Mutating a minibinder against ribosomal protein uL23

The target was large ribosomal subunit protein uL23 from Candidatus Uhrbacteria.

Target sequence: MAPRAREDKTFLKGALLHPVITEKSSILQAQNQYVFAVDHKANKLVIARAVENVYGIKPVAVRVSWVQGKIRVRGRRHGKTPNWKKAIVTLPQGKTITVAEGV

Starting binder sequence: SDSYFESLYASDPLVRRFIRLAKVMLGKIRKLRRKYRAMLARAGDDEAARRRIIRAFNREVTRIHGAFIRFARENPSLSASAYLRYRAAQ

Backbone model:
């Protein structure tokens, strides 16, 4: 699961769980690349189809990677955020989408 | 590896400015999120109210984040420099 707050996230459809908005993903989006949290079983082809299904735009490329969860220590509390699968989706030049992460 | 490239990016004035602007934008979103989470808590189990609150939050985030993205695209020396250095670190 990408950053904690899943209960109020605006979940998308199929393999595409939700967009990710961070400093790095914003740099990528300025270059027409979009970051999503995706189902851990999804491959590039499934993700590309999910993007097309949700947004009506066929991606030029999809890159996937695992993101290790962070170990969180707050005072004496210990925990680890879940590992999650990240997709970086490149859209055709001139095609953009509006992403909504949820609360 | 990533640490080395991040150090170079942090010292570059253009990359530093771009990251600072992104951090300001994200700070605005965090403040907004706190406000909207309080609204969701007050709405309780009223699903129609919760959906309205979430939609309103998403509209505000889209406005704030979209303004940053438009700025980045309108100032390609800032955004391209940050992007190229990010790609080089991959």
């Amino acid at each position: 699961m990408a950053p904690r707050a899943r209960e109020d996230k605006t979940f998308l459809k199929g393999a595409l769980l939700h967009p990710v908005i961070t400093e790095k993903s914003s740099i990528l989006q300025a270059q027409n690349q979009y970051v999503f949290a995706v189902d851990h079983k999804a491959n590039k082809l499934v993700i590309a189809r999910a993007v097309e299904n949700v947004y009506g735009i066929k991606p030029v490329a999809v890159r996937v990677s695992w993101v290790q969860g962070k170990i969180r220590v707050r005072g004496r509390r210990h925990g680890k955020t879940p590992n999650w699968k990240k997709a970086i989706v490149t859209l055709p030049q001139g095609k953009t989408i509006t992403v909504a992460e949820g609360v | 590896s990533d640490s080395y490239f991040e150090s170079l990016y942090a010292s570059d004035p253009l990359v530093r400015r771009f990251i600072r602007l992104a951090k300001v934008m994200l700070g605005k979103i965090r403040k907004l999120r706190r406000k909207y989470r309080a609204m969701l808590a007050r709405a309780g189990d009223d699903e129609a109210a919760r959906r309205r609150i979430i939609r309103a939050f998403n509209r505000e985030v889209t406005r704030i984040h979209g303004a940053f993205i438009r700025f980045a695209r309108e100032n390609p020396s800032l955004s391209a420099s940050a992007y190229l250095r990010y790609r080089a670190a991959q």

All structures here were computed, and every effect on binding is a prediction rather than a measurement.

1. The first candidate carried the binder mutations F57Y and S79Q. F57, in helix 3, had rested on target G102 and V103, while S79, in helix 4, had grazed target A30 and Q31. Predicted affinity increased, and this candidate became the incumbent. The binder shifted, Q79 made a backbone hydrogen bond to target Q31, and Y57 had no steady partner. Binder F18, H65 and I69 gained contacts with target A30, Q29 and T96 respectively, while those with target D8 were lost. The new seating may explain the gain, but neither mutation was isolated.

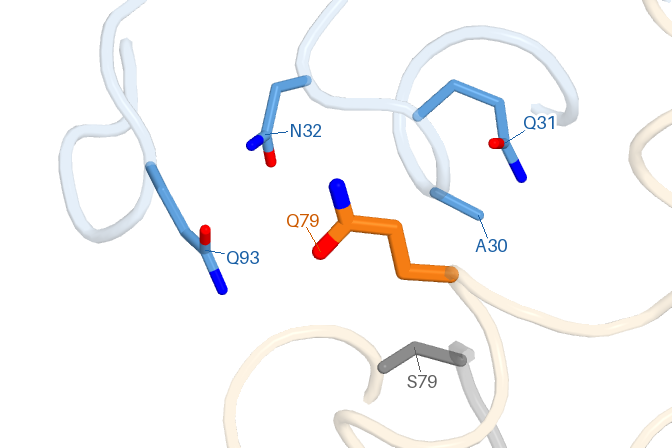
S79Q near target A30, Q31, N32 and Q93, with the old binder overlaid on the new pose, the old side chain gray, the new one orange and target residues blue. The close-ups each come from a single predicted structure, whose polar contacts are dashed; the text follows the consensus of the predictions, so the two can differ.

2. N58E, in helix 3, was paired with the reversion Q79S. N58 had only brushed target A100, whereas Q79 had made the backbone hydrogen bond to target Q31. The result was a large predicted loss. In a shifted pose, E58 found no lasting contact and S79 merely grazed target A30 and Q31. Glutamine may help position helix 4, although the new negative charge could also have been responsible.

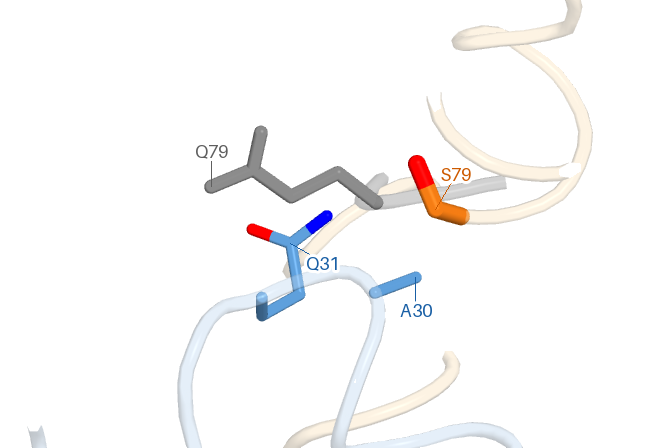
Q79S beside target A30 and Q31, with the old binder overlaid on the new pose.

3. The next candidate combined L26M and I69A. L26, in helix 2, had lain against target I21, T22 and E23, and I69, in helix 3, against target Q29, Y34 and T96. The modelled interface deteriorated. Methionine kept the leucine's partners, but alanine scarcely reached target Q29, and binder Q79 lost its hydrogen bond. Removing nonpolar bulk at position 69 seemed the likelier cause.

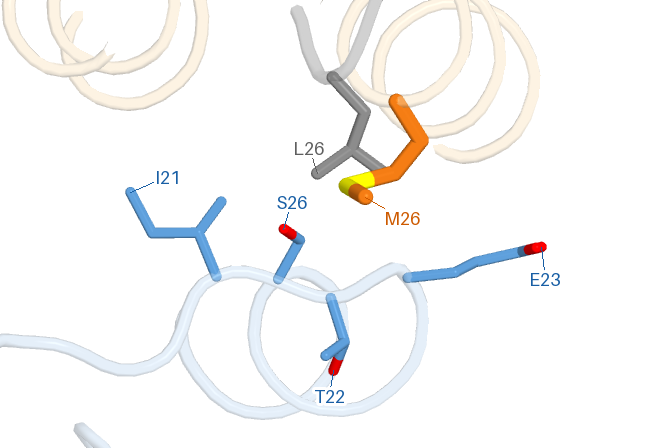
L26M beside target I21, T22, E23 and S26.

4. L26H and I69Y placed rings at the same sites, facing target I21 to E23 and the patch around target Y34. Predicted affinity decreased sharply. H26 retained only target T22. Y69 lay against target Q29 and Y34 and hydrogen-bonded to Q29 and the backbone of target I97. The new bonds may have failed to offset poorer packing at position 26, or tyrosine may itself have fitted badly.

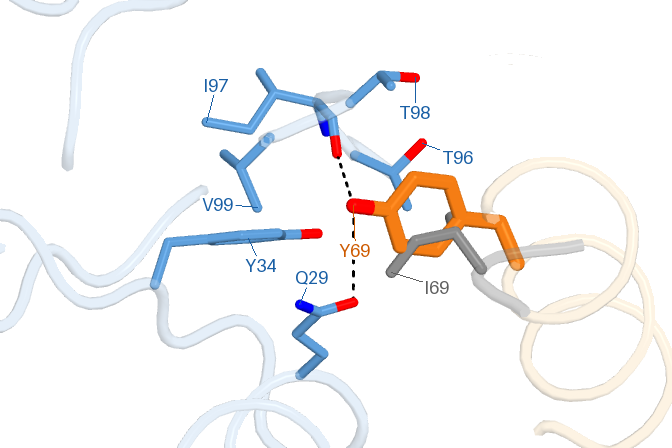
I69Y among target Q29, Y34, T96 and I97.

5. F18M and L84A altered helices 2 and 5. F18 had touched target I27 and A30, and L84 had also leaned on I27. This candidate was a poorer predicted binder. The pose moved, M18 hardly reached target I27, and binder A84 and R87 no longer held it. The mutations probably thinned the nonpolar cover over this isoleucine, though their shares could not be separated.

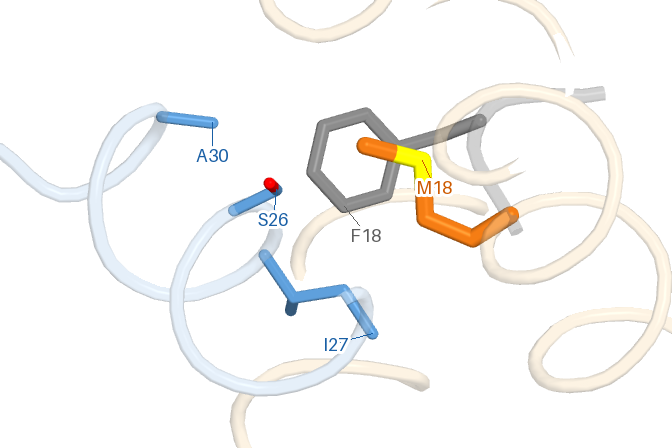
F18M near target S26, I27 and A30.

6. F18D and L84P replaced the same neighbours of target I27. A large predicted loss followed. The binder could not be placed reliably, so no new contacts could be assigned. Aspartate is costly to bury against a nonpolar surface, and proline tends to disrupt helices, so either could have been responsible.

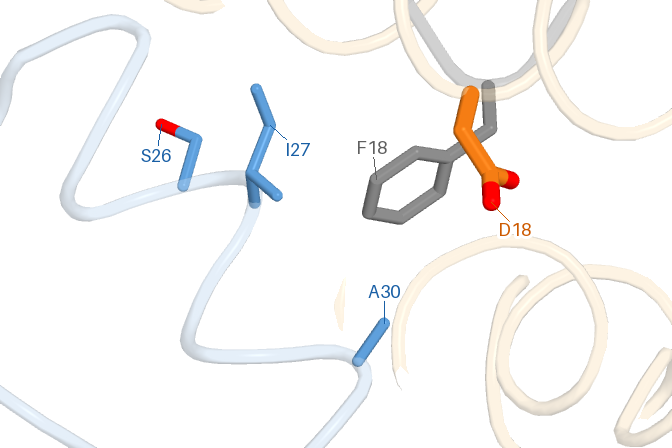
F18D near target S26, I27 and A30, with the variant overlaid on the earlier pose.

7. The single mutation I69L changed the branching of a side chain that had contacted target Q29, Y34 and T96. The modelled interface improved, and the new incumbent carried I69L alongside F57Y and S79Q. L69 rested only on target T96, so the contacts did not explain the gain. Leucine generally suits a helix better than the beta-branched isoleucine, which may have helped.

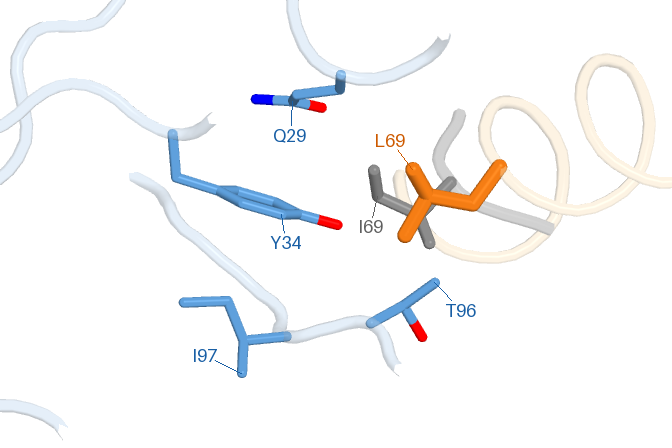
I69L among target Q29, Y34, T96 and I97.

8. D2L removed a charge from helix 1, where D2 had made no consistent contact with the target. Predicted affinity was essentially unchanged, and the mutation was not kept. Leucine found no partner either, suggesting that this position lay outside the interface.

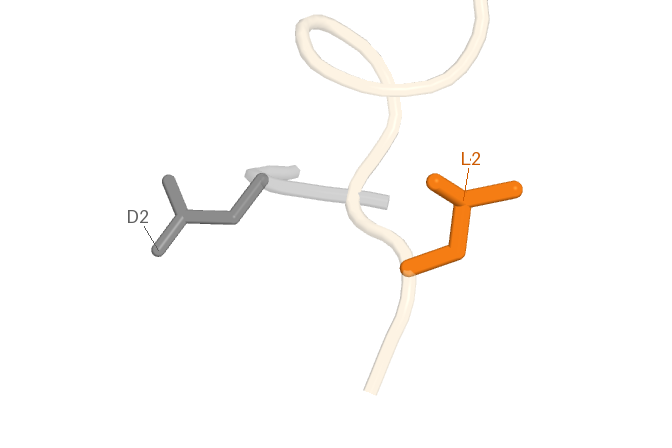
D2L with the old binder overlaid on the new pose and no target residue near enough to draw.

9. L26G removed the helix 2 side chain that, in the incumbent, sat against target T22 and E23. The modelled interface deteriorated severely. Glycine only skimmed E23. Although binder M25 and H65 reached target I21, contacts with target T96, T98 and G102 disappeared. The leucine probably supported the seating of the wider interface, and glycine's flexibility may also have loosened the helix.

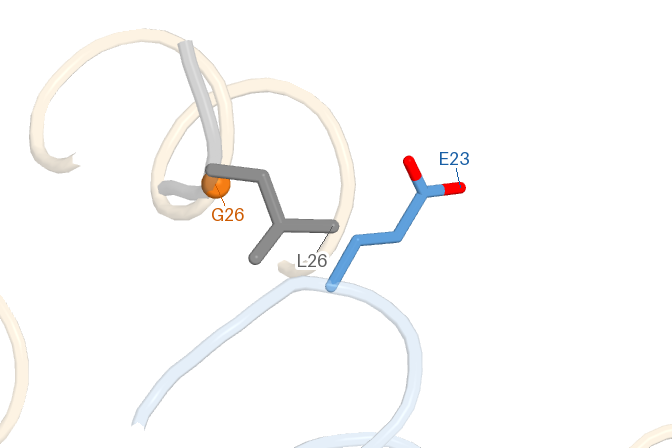
L26G beside target E23, with the old binder overlaid on the new pose.

10. Q79L made a polar site in helix 4 hydrophobic. In the incumbent, Q79 had lightly touched target A30, Q31, N32 and Q93. The candidate was a far poorer predicted binder, and no dependable pose emerged. This amide-rich part of the target plausibly preferred a side chain able to hydrogen-bond with it or with water, even where direct contact was slight.

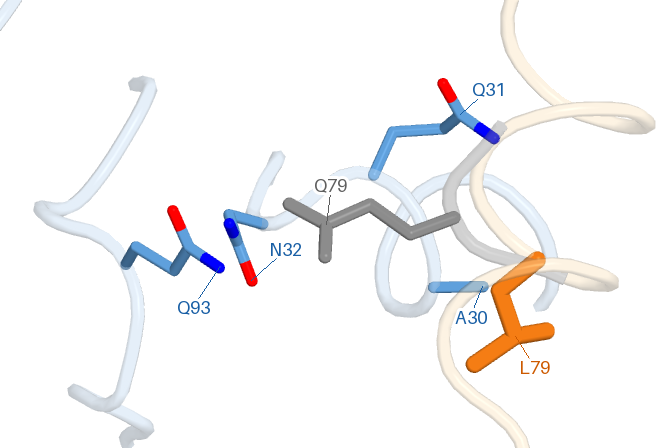
Q79L near target A30, Q31, N32 and Q93, with the variant overlaid on the earlier pose.

11. I64A and L84E came next. I64, in helix 3, had no regular target partner, while L84 had pressed on target I27. Predicted affinity decreased greatly. Neither new residue held the target, binder R87 lost both I27 and its salt bridge to target E23, and binder A88 left target L28. Glutamate probably dislodged helix 5 from this nonpolar patch, although I64A might have weakened the binder's own fold.

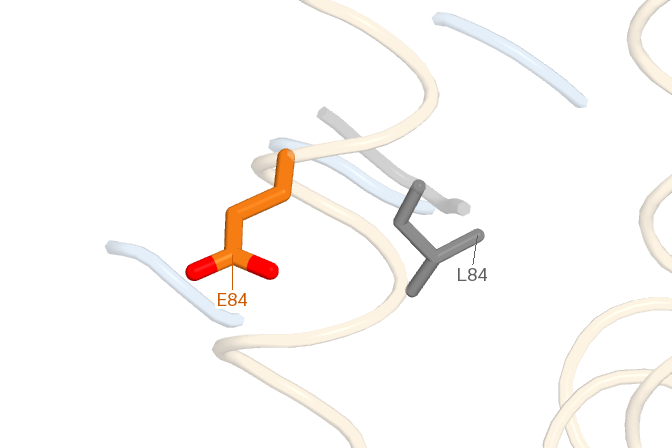
L84E with the old binder overlaid on the new pose and no target residue within drawing range.

12. F68K exchanged an aromatic ring in helix 3, previously resting on target S26, for a flexible, charged chain. This brought a large predicted loss. K68 hydrogen-bonded to target Q29, while binder H65 lost its own bond to that residue and binder A72 left target A30. Lysine appeared to displace an existing interaction while giving up the ring's packing.

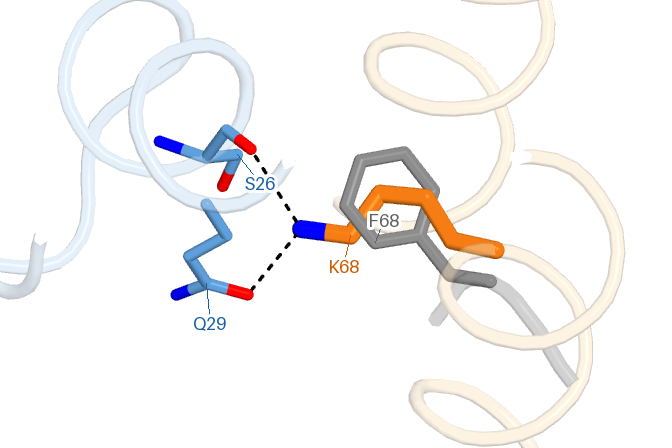
F68K beside target S26 and Q29.

13. H65Q was combined with Y86L. H65, in helix 3, had hydrogen-bonded to target Q29 and leaned on target T98, whereas Y86, in helix 5, had no stable contact. The modelled interface deteriorated markedly. Q65 bonded instead to the backbone of target V99, and L86 remained unengaged. Losing histidine's link between Q29 and T98 was a plausible cause, but an effect of Y86L could not be excluded.

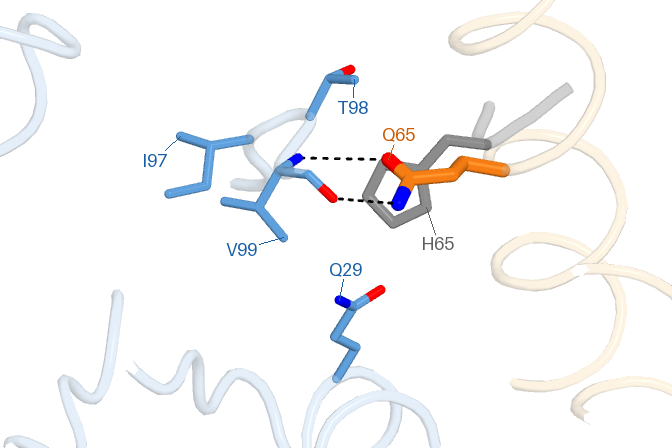
H65Q among target Q29, I97, T98 and V99.

14. K23H replaced a helix 2 lysine that had lain against target E23. There was no clear predicted gain or loss, and the incumbent stayed. Histidine preserved the contact and added a hydrogen bond to the same glutamate. Such a bond may yield little when both partners could otherwise bond to water.

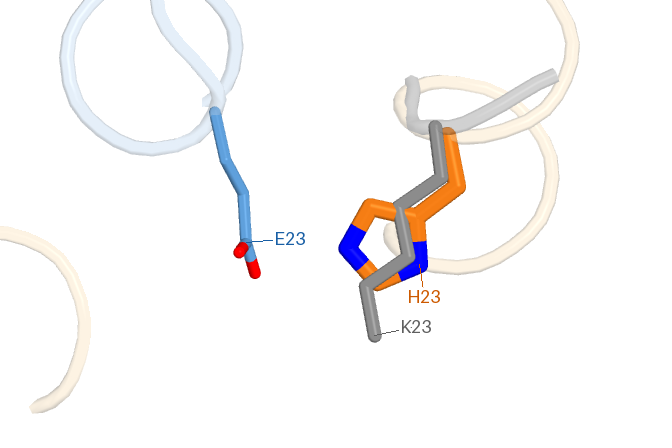
Binder mutation K23H beside target E23.

15. H65Q was then paired with Q79S. H65 had engaged target Q29 and T98, and Q79 had brushed target A30, Q31, N32 and Q93. Predicted affinity decreased steeply. Q65 again turned to the backbone of target V99, S79 grazed only A30 and Q31, and binder L69 traded target T96 for Q29. Each mutation had already featured in a large predicted loss, casting suspicion on both, but neither was tested alone.

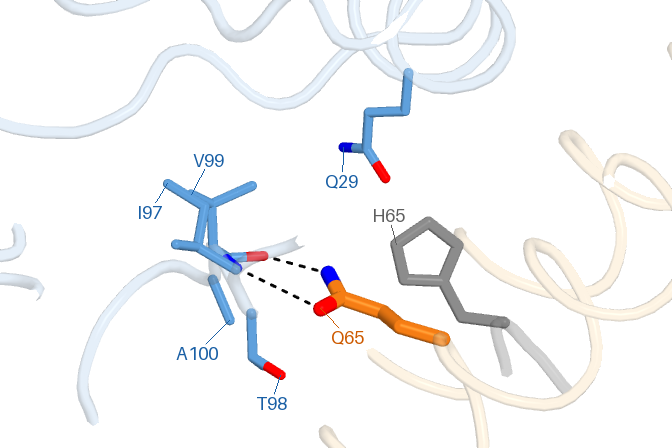
H65Q near target Q29, T98, V99 and A100.

16. I54A shortened a helix 3 side chain that had rested on target V103. Predicted affinity held about level, and the incumbent retained isoleucine. Alanine scarcely reached V103, but binder R33 hydrogen-bonded to the backbone of target D8, and binder R37 formed a salt bridge with that aspartate. Either these contacts compensated, or the original packing had contributed little.

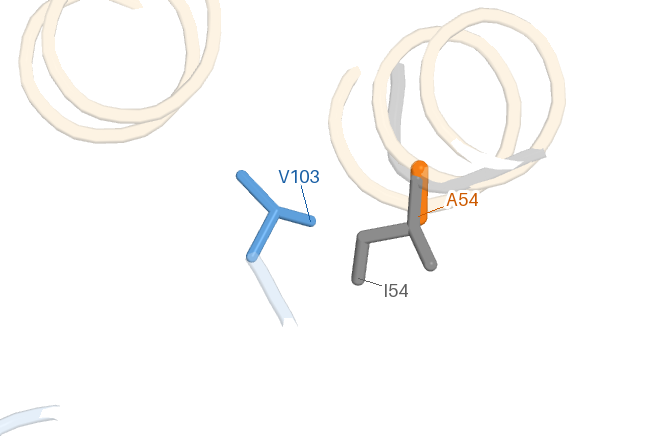
I54A beside target V103, with the old binder overlaid on the new pose.

17. L69V put a smaller, beta-branched residue where leucine had met target T96. The candidate was a poorer predicted binder. Valine still touched T96, and binder L26 and I29 gained target I21, but binder K23 left target E23 and binder R33 lost packing with target E101 and its bond to the G102 backbone. Leucine's advantage over both valine and isoleucine suggested that shape and helical preference mattered here.

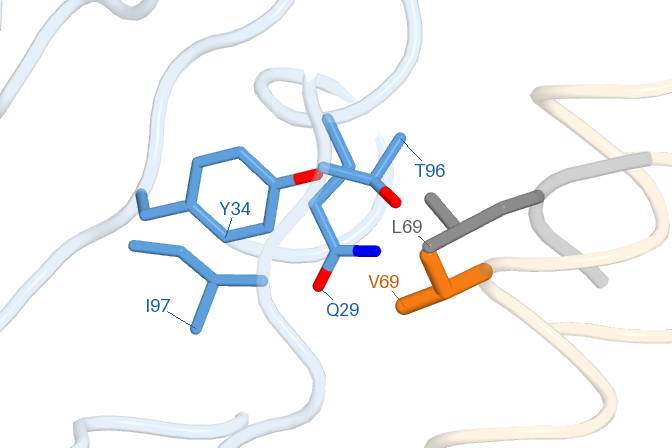
L69V among target Q29, Y34, T96 and I97.

18. K23Q substituted a neutral amide for the binder lysine lying against target E23. The modelled interface was about as good as before, and the mutation was not carried forward. Like histidine, glutamine kept the packing and added a hydrogen bond, implying that lysine's positive charge was dispensable.

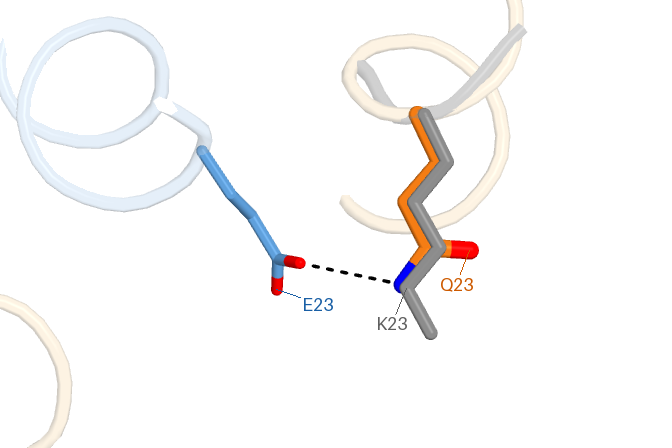
Binder mutation K23Q beside target E23, with the old binder overlaid on the new pose.

19. S81R introduced a long, charged side chain into a binder loop, where serine had just reached target Q31. The predicted loss was large. Arginine found no steady partner. Despite new contacts elsewhere, binder L84 and R87 lost target I27, and the salt bridge from R87 to target E23 broke. The bulkier loop residue probably disturbed the placement of neighbouring helix 5.

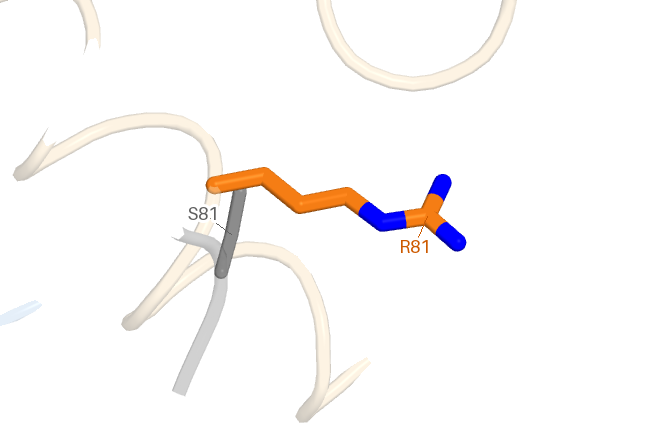
S81R with no target residue close enough to draw.

The best design overall was candidate 7, carrying F57Y, I69L and S79Q. It was a far better predicted binder than the starting design, and its interface was modelled with confidence.

Final binder sequence: SDSYFESLYASDPLVRRFIRLAKVMLGKIRKLRRKYRAMLARAGDDEAARRRIIRAYNREVTRIHGAFLRFARENPSLQASAYLRYRAAQ

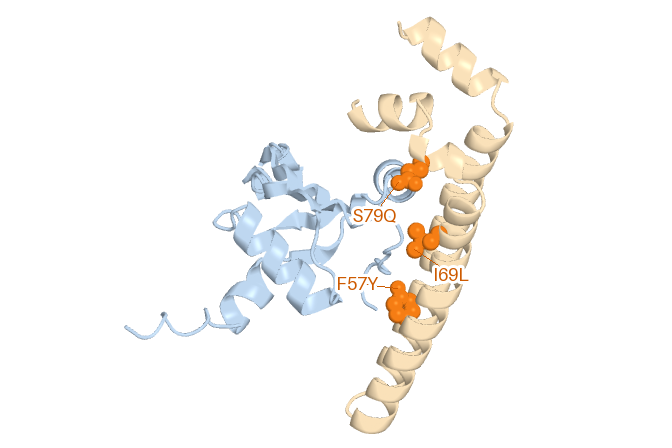
The final complex, with the target pale blue, the binder pale orange and side chains that differ from the start shown as orange spheres.

For this target, the predictions favored nonpolar cover over the helical stretch from S26 to A30, supplied by binder F18, F68, A72, L84 and A88. Binder R87 added packing on target I27 and a salt bridge to target E23. Leucine was the preferred residue among those tried at binder position 26, against target T22 and E23, and at position 69, against target T96.

Among the binder's polar sites, the predictions favored glutamine at 79, the small serine at 81 and, on evidence from paired mutations only, histidine at 65, linking target Q29 and T98. Binder R33, R37, L40, I54 and Y57 held the target's tail, E101 to V103. In the final model Y57 hydrogen-bonded to the backbone of target E101, though its own benefit was never isolated. Binder positions 2, 23 and 54 tolerated the substitutions tried.

The predictions argued against glycine at binder position 26, lysine at 68, smaller residues at 69, leucine at 79 and arginine at 81. Paired mutations also cautioned against shrinking or charging the binder residues around target I27, or placing proline there. An added hydrogen bond was no assurance of a predicted gain, and the models generally favored keeping well-fitted nonpolar packing intact.